User: What chemical problem does this site pose for an antibody?

Reply: The target, a halobacterial output domain-containing protein from Salinadaptatus halalkaliphilus, mixes acidic side chains, arginines and exposed nonpolar patches across helices and loops. A binder has to cover the nonpolar parts while giving partners to the charges it shields from water. Every structure and effect described here comes from a computed model of the interface, and none is measured.

User: Here are the sequences.

Target: MSDPTESQSHTTTRPISERVIRAVASHEGRDPLDLEPPLYDAINPESLDALFKQDTVDGRLTFEWQGYRIDVTADGSVDLTKR

Starting antibody Fv: VH: QVKLVQSGAEVKKPGASVKVSCKASGYTLTYSYTAWVRQAPGQGLEWIGEIYALAGLTNYAQKFQGRATMTADTSTSTVYMELSSLRSEDTAVYYCARAEIYLGAFDVWGQGTTVTVSS VL: DIQMTQSPSSLSASVGDRVTITCQASQDISNYLNWYQQKPGKAPKLLIYYASRLQSGVPSRFSGSGSGTDYTFTISSLQPEDIATYYCQQDYDYPYTFGGGTKVEIK

Modelled complex:
Amino acid sequence: MSDPTESQSHTTTRPISERVIRAVASHEGRDPLDLEPPLYDAINPESLDALFKQDTVDGRLTFEWQGYRIDVTADGSVDLTKR
Amino acid sequence: QVKLVQSGAEVKKPGASVKVSCKASGYTLTYSYTAWVRQAPGQGLEWIGEIYALAGLTNYAQKFQGRATMTADTSTSTVYMELSSLRSEDTAVYYCARAEIYLGAFDVWGQGTTVTVSS
Amino acid sequence: DIQMTQSPSSLSASVGDRVTITCQASQDISNYLNWYQQKPGKAPKLLIYYASRLQSGVPSRFSGSGSGTDYTFTISSLQPEDIATYYCQQDYDYPYTFGGGTKVEIK
């Protein structure tokens, strides 16, 4: 009974704001630093990163940026839906 | 001017710990990563880990998990890296480096701190 | 961990030559690939980030290209001051990892 997903996963994780920026940049084929308007025009990155520090909160945050609807869940998943 | 200034060279015996400081000037630590990278004599570059001061988030390479501890003191603009249970193979130059927010490219480097572990 | 295989490990070229160094990642890293120059006794210096973006203040003879798993660093016309060891590094996922380095010398 060995399941690769049951290994020790103190895997490092990126802040949610960084994941959002990297996801949009990847989908756009652009340098993450060149995205305009910047993320903080749509949502406070500090607040976004702090919101899910308490890992037991089940929650979903939805906002729009760069022409995407962006869905973030408490497990750190980021989903992009082009508008 | 943006710069990183590290503490001076250290000589340690096996089993000891070392704590290296890295003082930032010309920017704040809030929206940046500070990484630690080491280089053993004649060898390549090895990433130890990094700290994102805003979230208190640390990430370590598995090899250093449990031995490396990174902390930040934003009031003094200083990041620290402590490495415990030193061995001779930990002899290296230790660099701190800044990454821009949202990329892991190290655009500013400290001058390096030589740590020598010998019996 | 993402392994970065850099080649060649060393090379020797004449002033004015085009120099090419390659870096292969063990998985797709989506252009999250950086290049550094390190001279003896000095800290590394960032030259290229995000596969192809030239860092401010870096001469235009340095360039980067590639995608997916295969990346290339080029010096279009080697200069005497370019004697150094060059490293690639991925910043796609933790832990960040470096290639083994390429020592560039003048013939």

How do they meet?

Reply: H: marks the heavy chain and L: the light, each numbered sequentially; unprefixed residues belong to the target. The heavy chain covers P15, E18, I21 and E46, and both chains meet the patch at P32 and L33. The light chain also engages R14, R22, D31 and D34. This design is the first running best.

User: What happens with H:T30→Q and H:Y102→F?

Reply: The pair is predicted to impair binding. H:T30 in CDR-H1 has no stable contact, while H:Y102 in CDR-H3 lies against S17, E18 and I21 and hydrogen-bonds to R22 through the backbone. The mutant cannot be placed reliably, so neither the lost hydroxyl nor the longer glutamine can be singled out.

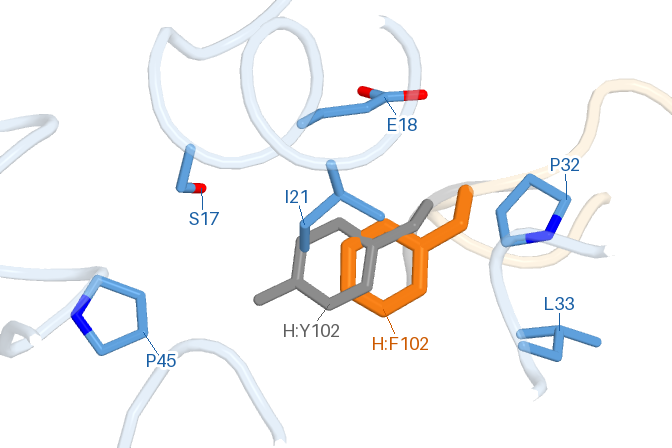
H:Y102→F near target S17, E18 and I21, with the old side chain gray, the new one orange and target residues blue. These views use one predicted model apiece and draw its polar contacts as dashes; the text counts only contacts that most of the models share.

User: And H:Y102→E with L:Y92→D?

Reply: This round is predicted to be neutral, leaving the running best unchanged. H:E102 gives up S17 and E18, keeps I21 and reaches L33. Its backbone bond to R22 survives, as does the one from CDR-L3 position 92 to R14. Such bonds need no particular side chain, which may explain the tolerance.

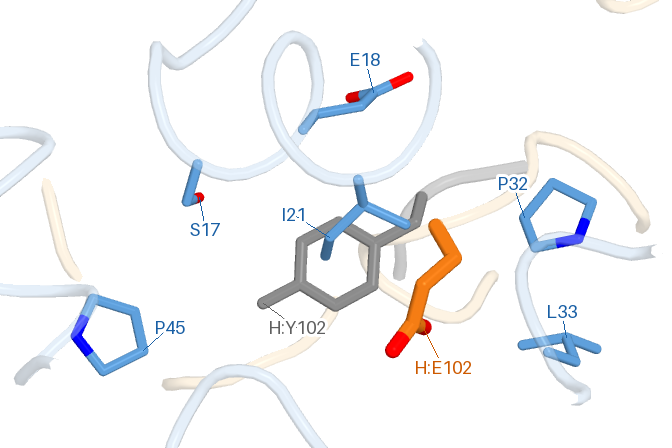
H:Y102→E beside target E18, I21 and L33.

User: What about H:L54→T with H:Y102→E?

Reply: Together they are predicted to be beneficial, and both enter the running best. The smaller, more polar H:T54 in CDR-H2 still touches E46. H:E102 rests against I21 and L33 without the R22 bond, and H:I101 gains P15 and E18. Threonine may suit an acidic neighbour better than leucine, but neither mutation is tested alone.

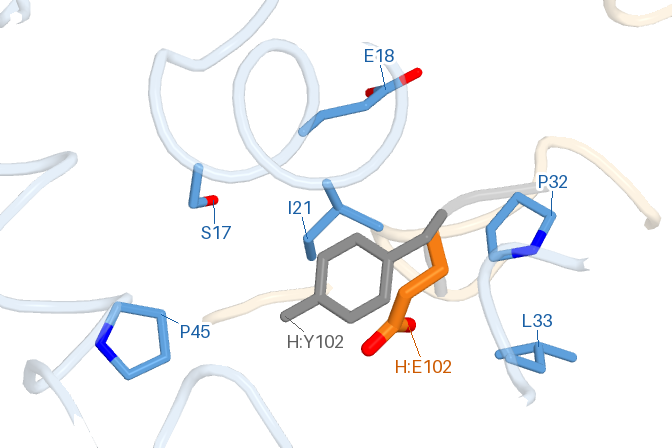
H:Y102→E among target S17, E18, I21 and L33.

User: How do H:I101→V and L:D93→G fare?

Reply: They are predicted to be deleterious and are dropped. Valine, a carbon shorter, keeps E18 but loses P15. In CDR-L3, L:D93 only grazes H10 and R14, and glycine grazes just R14. Either poorer nonpolar coverage or a more flexible loop could be responsible.

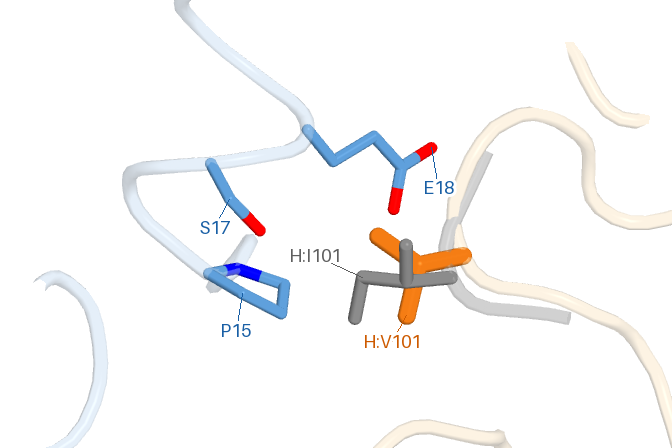
H:I101→V near target P15, S17 and E18.

User: What follows from H:L57→Q and H:G104→H?

Reply: Impaired binding is predicted, so neither stays. H:L57 in CDR-H2 covers T13, R14 and P15, and H:G104 in CDR-H3 brushes R22. The mutant's position is uncertain. Glutamine may cover proline poorly, or histidine may crowd a space that glycine leaves open.

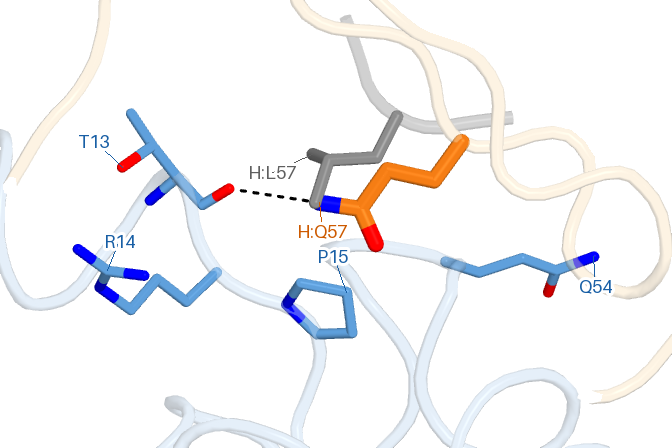
H:L57→Q beside target T13, R14 and P15.

User: And L:Y92→H alone?

Reply: The predicted effect is neutral, and the running best keeps tyrosine. Histidine preserves the backbone hydrogen bond to R14, consistent with the main chain doing the work here.

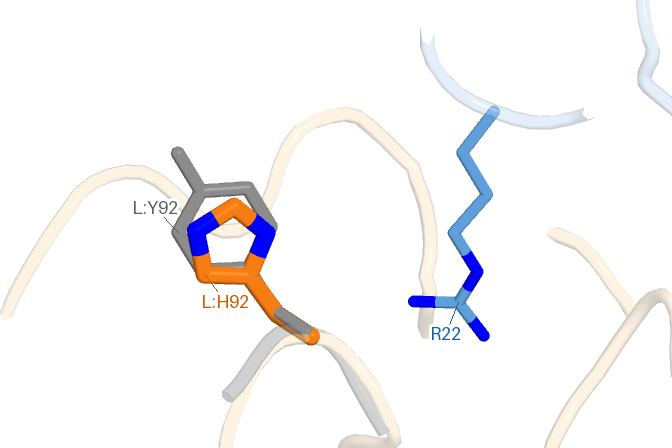
L:Y92→H near target R22.

User: What about L:R53→Q with L:Y92→W?

Reply: This combination is predicted to be deleterious and is set aside. L:R53 in CDR-L2 forms salt bridges with D31 and D34, which uncharged glutamine cannot do. That is a plausible cause, but the mutant has no dependable placement, and bulky tryptophan might also disturb the backbone bond to R14.

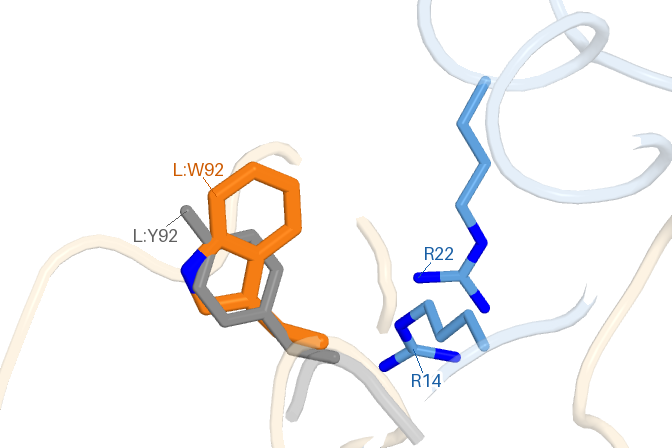
L:Y92→W near target R14 and R22.

User: What do H:L29→K and L:Q55→H do?

Reply: They are predicted to improve binding and join the running best. Neither position, in CDR-H1 and CDR-L2 respectively, holds a steady target contact before or after. The binder shifts, though: H:Y31 now touches and hydrogen-bonds to D49, and H:Y52 bonds to E18, while H:Y33 leaves P15 and E18. The effect appears indirect, and the contacts do not reveal which mutation drives it.

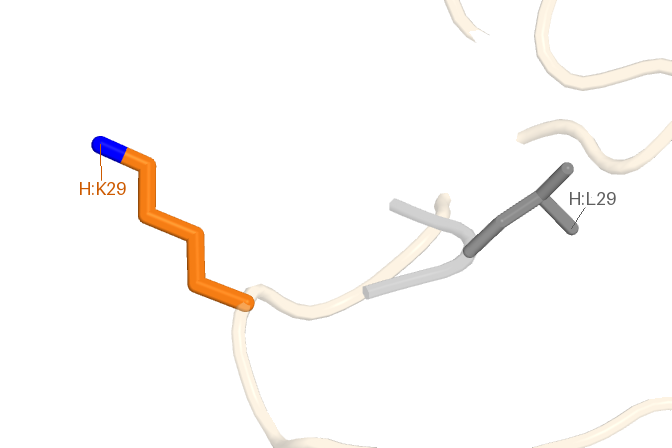
H:L29→K, with the old binder laid onto the new pose and no target residue close enough to draw.

User: How about L:Y32→M and L:D93→Y?

Reply: The prediction is strongly deleterious, and both are discarded. L:Y32 in CDR-L1 spans R22 and P32, whereas methionine holds only R22. Position 93 trades faint contacts with T11 and R14 for one with S9. H:A55 loses D49, although L:D91 gains a backbone bond to R14 and L:Y94 meets T12. A flat ring probably fits between arginine and proline better, but both rounds that replace L:D93 also fare worse.

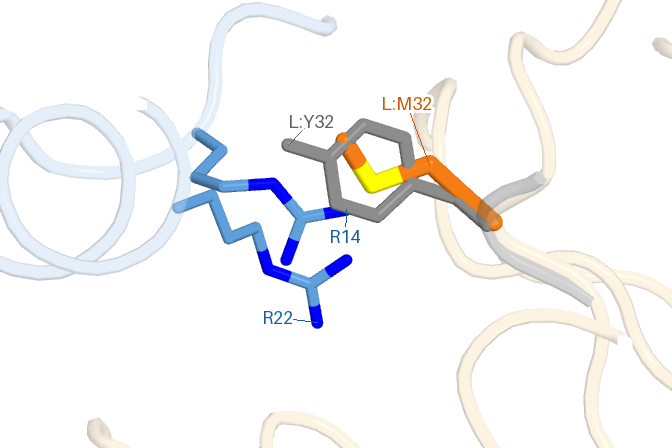
L:Y32→M near target R14 and R22, with the old binder laid onto the new pose.

User: And H:Y52→E with H:T54→I?

Reply: These are predicted to impair binding, so the running best stands. H:Y52 in CDR-H2 covers P15 and bonds to E18. Glutamate loses both and brings negative charge close to E46, which H:I54 still touches. H:Y33 picks up P15 and D49, but H:L57 loses P15 and L:Y32 loses P32. Repulsion and the missing ring are likely costs, though isoleucine may contribute.

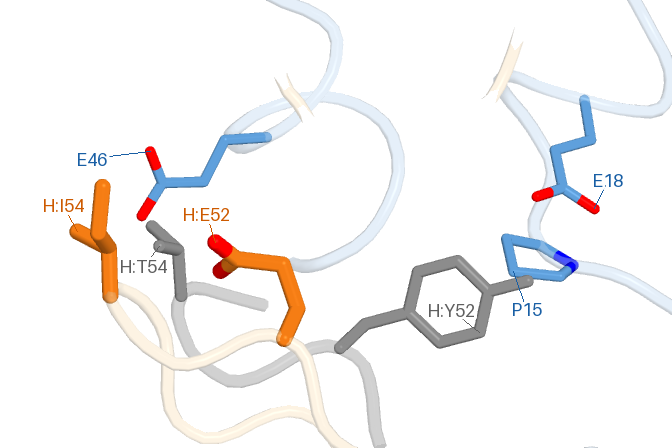
H:Y52→E and H:T54→I near target P15, E18 and E46.

User: What does H:L103→S do?

Reply: It is predicted to be severely deleterious and is not kept. H:L103 in CDR-H3 sits against L33, and with serine no reliable complex emerges. Since this is a lone mutation, it suggests that the leucine-to-leucine contact is an anchor that a small polar group cannot replace.

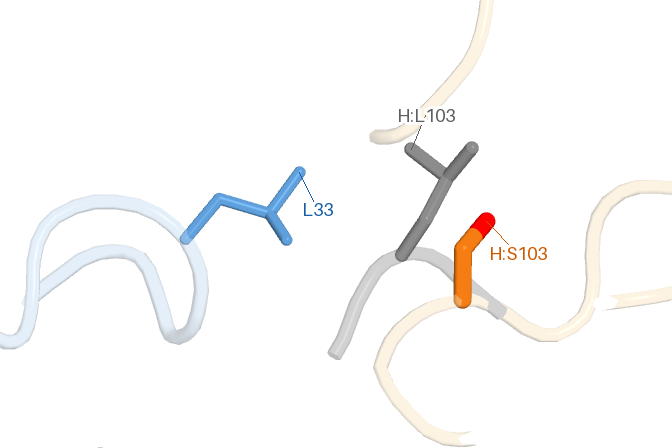
H:L103→S beside target L33.

User: What about L:Y96→D?

Reply: This mutation is predicted to be beneficial and is carried forward. In CDR-L3, tyrosine's hydrogen bond to R14 becomes a salt bridge. R14 also gains a salt bridge with H:E50 and a hydrogen bond with H:Y33, while losing its bond to the L:Y92 backbone. H:L57 reaches D49. The arginine seems well suited to a pocket lined with carboxylates.

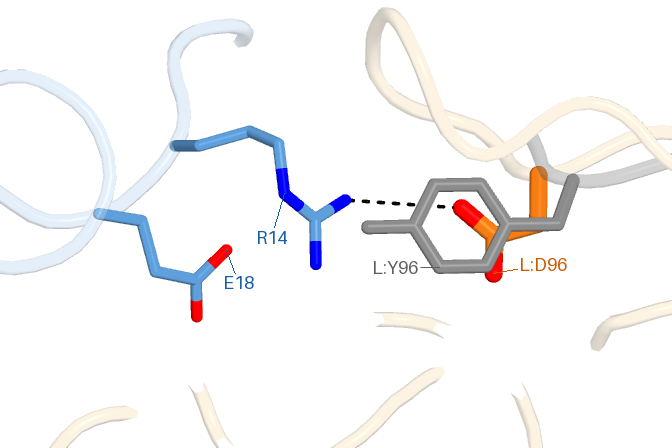
L:Y96→D near target R14 and E18.

User: And L:Y94→D?

Reply: Binding is predicted to be impaired, so tyrosine stays. Its ring lies along T12, T13, R14 and P15. Aspartate instead hydrogen-bonds to T13 and forms a salt bridge with R14. Backbone bonds appear nearby, but R14 loses H:E50 and H:Y33, and H:Y52 loses its bond to E18. The extra acid may simply compete for an arginine that already has partners, while sacrificing broad coverage.

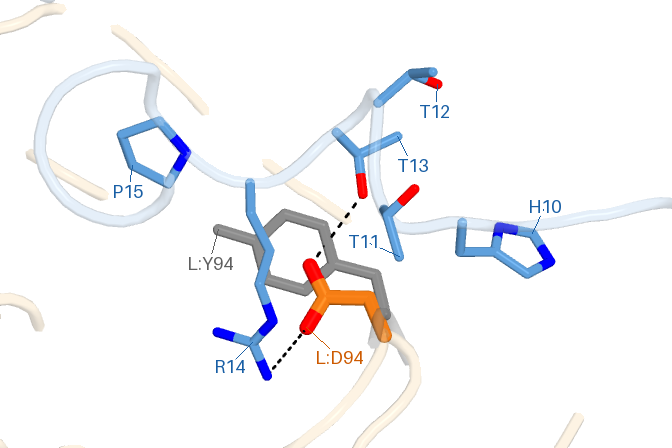
L:Y94→D along target T12, T13, R14 and P15.

User: How does H:G56→D turn out?

Reply: It comes out neutral in the prediction and is not adopted. This CDR-H2 glycine just skims K53, whereas aspartate adds a salt bridge and a backbone hydrogen bond to it. Those may only repay the cost of shedding water and giving up glycine's flexibility.

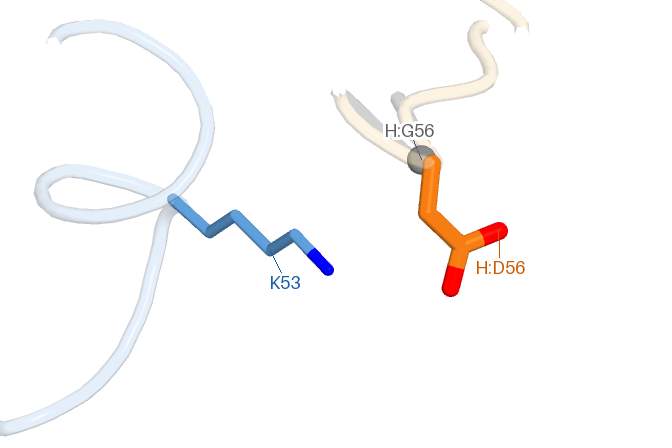
H:G56→D beside target K53.

User: What about L:Y49→K?

Reply: It is predicted to improve binding and becomes part of the running best. This framework position touches L33 either way, since lysine has a long hydrocarbon stem. L:R53 moves its close packing from D31 to L33, and L:D91 gains a backbone bond to R14, while H:Y33 loses its R14 bond and H:L57 leaves D49. Positive charge may suit the region around D31 and D34, although the lysine itself shows no salt bridge.

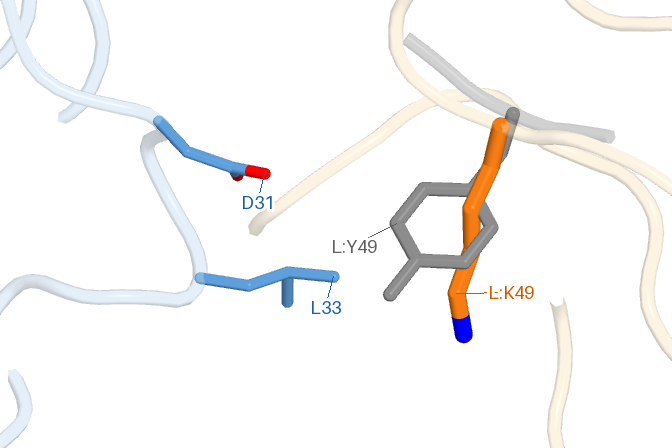
L:Y49→K near target D31 and L33.

User: And L:Y50→S?

Reply: A deleterious effect is predicted, so it is dropped. L:Y50 in CDR-L2 rests against D31 and P32, while serine makes only glancing contact with D31 and L33. H:E102 also loses L33. Serine keeps a hydroxyl, so the ring's surface is probably what matters.

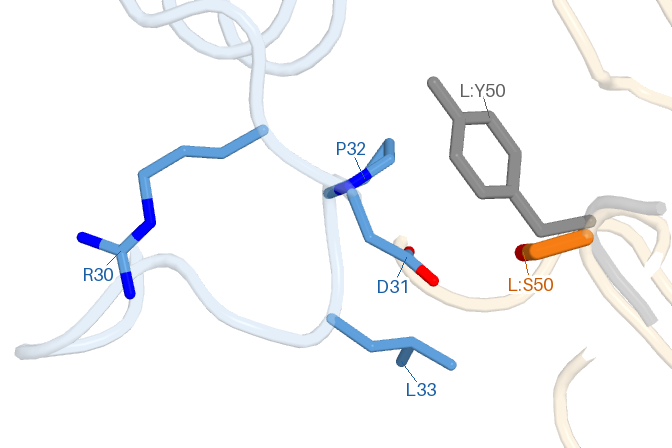
L:Y50→S near target D31, P32 and L33.

User: What happens with H:N59→R?

Reply: The round is predicted to be neutral, and asparagine remains. Both side chains touch T11 from CDR-H2, but the longer arginine hydrogen-bonds to the backbone of T13 instead of T11. That looks like an even trade.

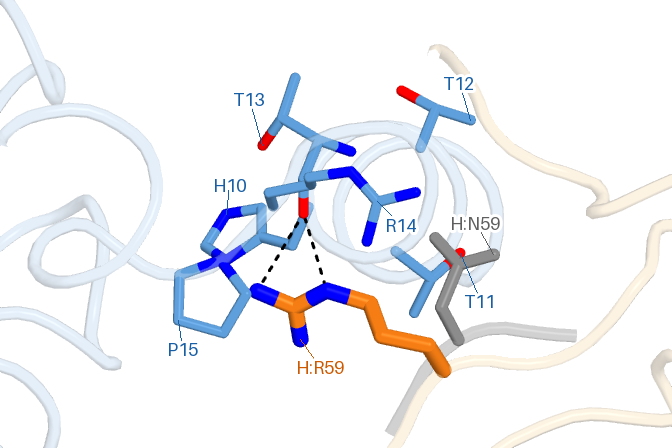
H:N59→R along target T11, T12 and T13.

User: Which design is best overall?

Reply: It is the one carrying H:L29→K, H:L54→T, H:Y102→E, L:Y49→K, L:Q55→H and L:Y96→D. Its predicted binding is greatly improved over the start, and its interface is modelled with confidence.

Final design: VH: QVKLVQSGAEVKKPGASVKVSCKASGYTKTYSYTAWVRQAPGQGLEWIGEIYATAGLTNYAQKFQGRATMTADTSTSTVYMELSSLRSEDTAVYYCARAEIELGAFDVWGQGTTVTVSS VL: DIQMTQSPSSLSASVGDRVTITCQASQDISNYLNWYQQKPGKAPKLLIKYASRLHSGVPSRFSGSGSGTDYTFTISSLQPEDIATYYCQQDYDYPDTFGGGTKVEIK

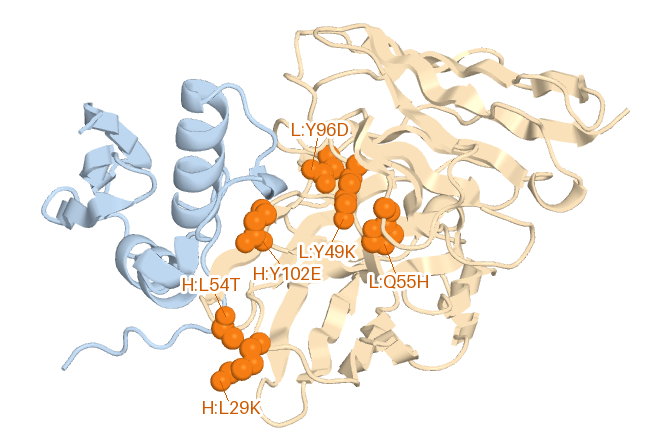
The whole final complex, with the target pale blue, the binder pale orange and side chains that differ from the start as orange spheres.

User: So what does this target want from a binder?

Reply: The predictions favor nonpolar and aromatic coverage of P32 and L33, supplied by H:L103, L:Y50 and probably L:Y32. They also favor a ring at L:Y94 along the loop from T12 to R14. Paired mutations give more tentative support to H:Y52 and H:L57 over P15, and to isoleucine at H:I101.

The charges are best matched locally: H:E50 and L:D96 with R14, L:D91 with R22, and L:R53 with D31 and D34, with L:K49 nearby. Tyrosine hydroxyls on H:Y31 and H:Y52 serve D49 and E18, while H:G56 and H:T58 pair with the target's backbone around S9 to T11. There is some latitude at H:G56, H:N59 and L:Y92.

The models argue against shrinking the large contact residues to small polar ones and, less directly, against an acid at H:Y52 near E46. A new salt bridge is not enough in itself, especially when it costs a ring's coverage or displaces an existing partner.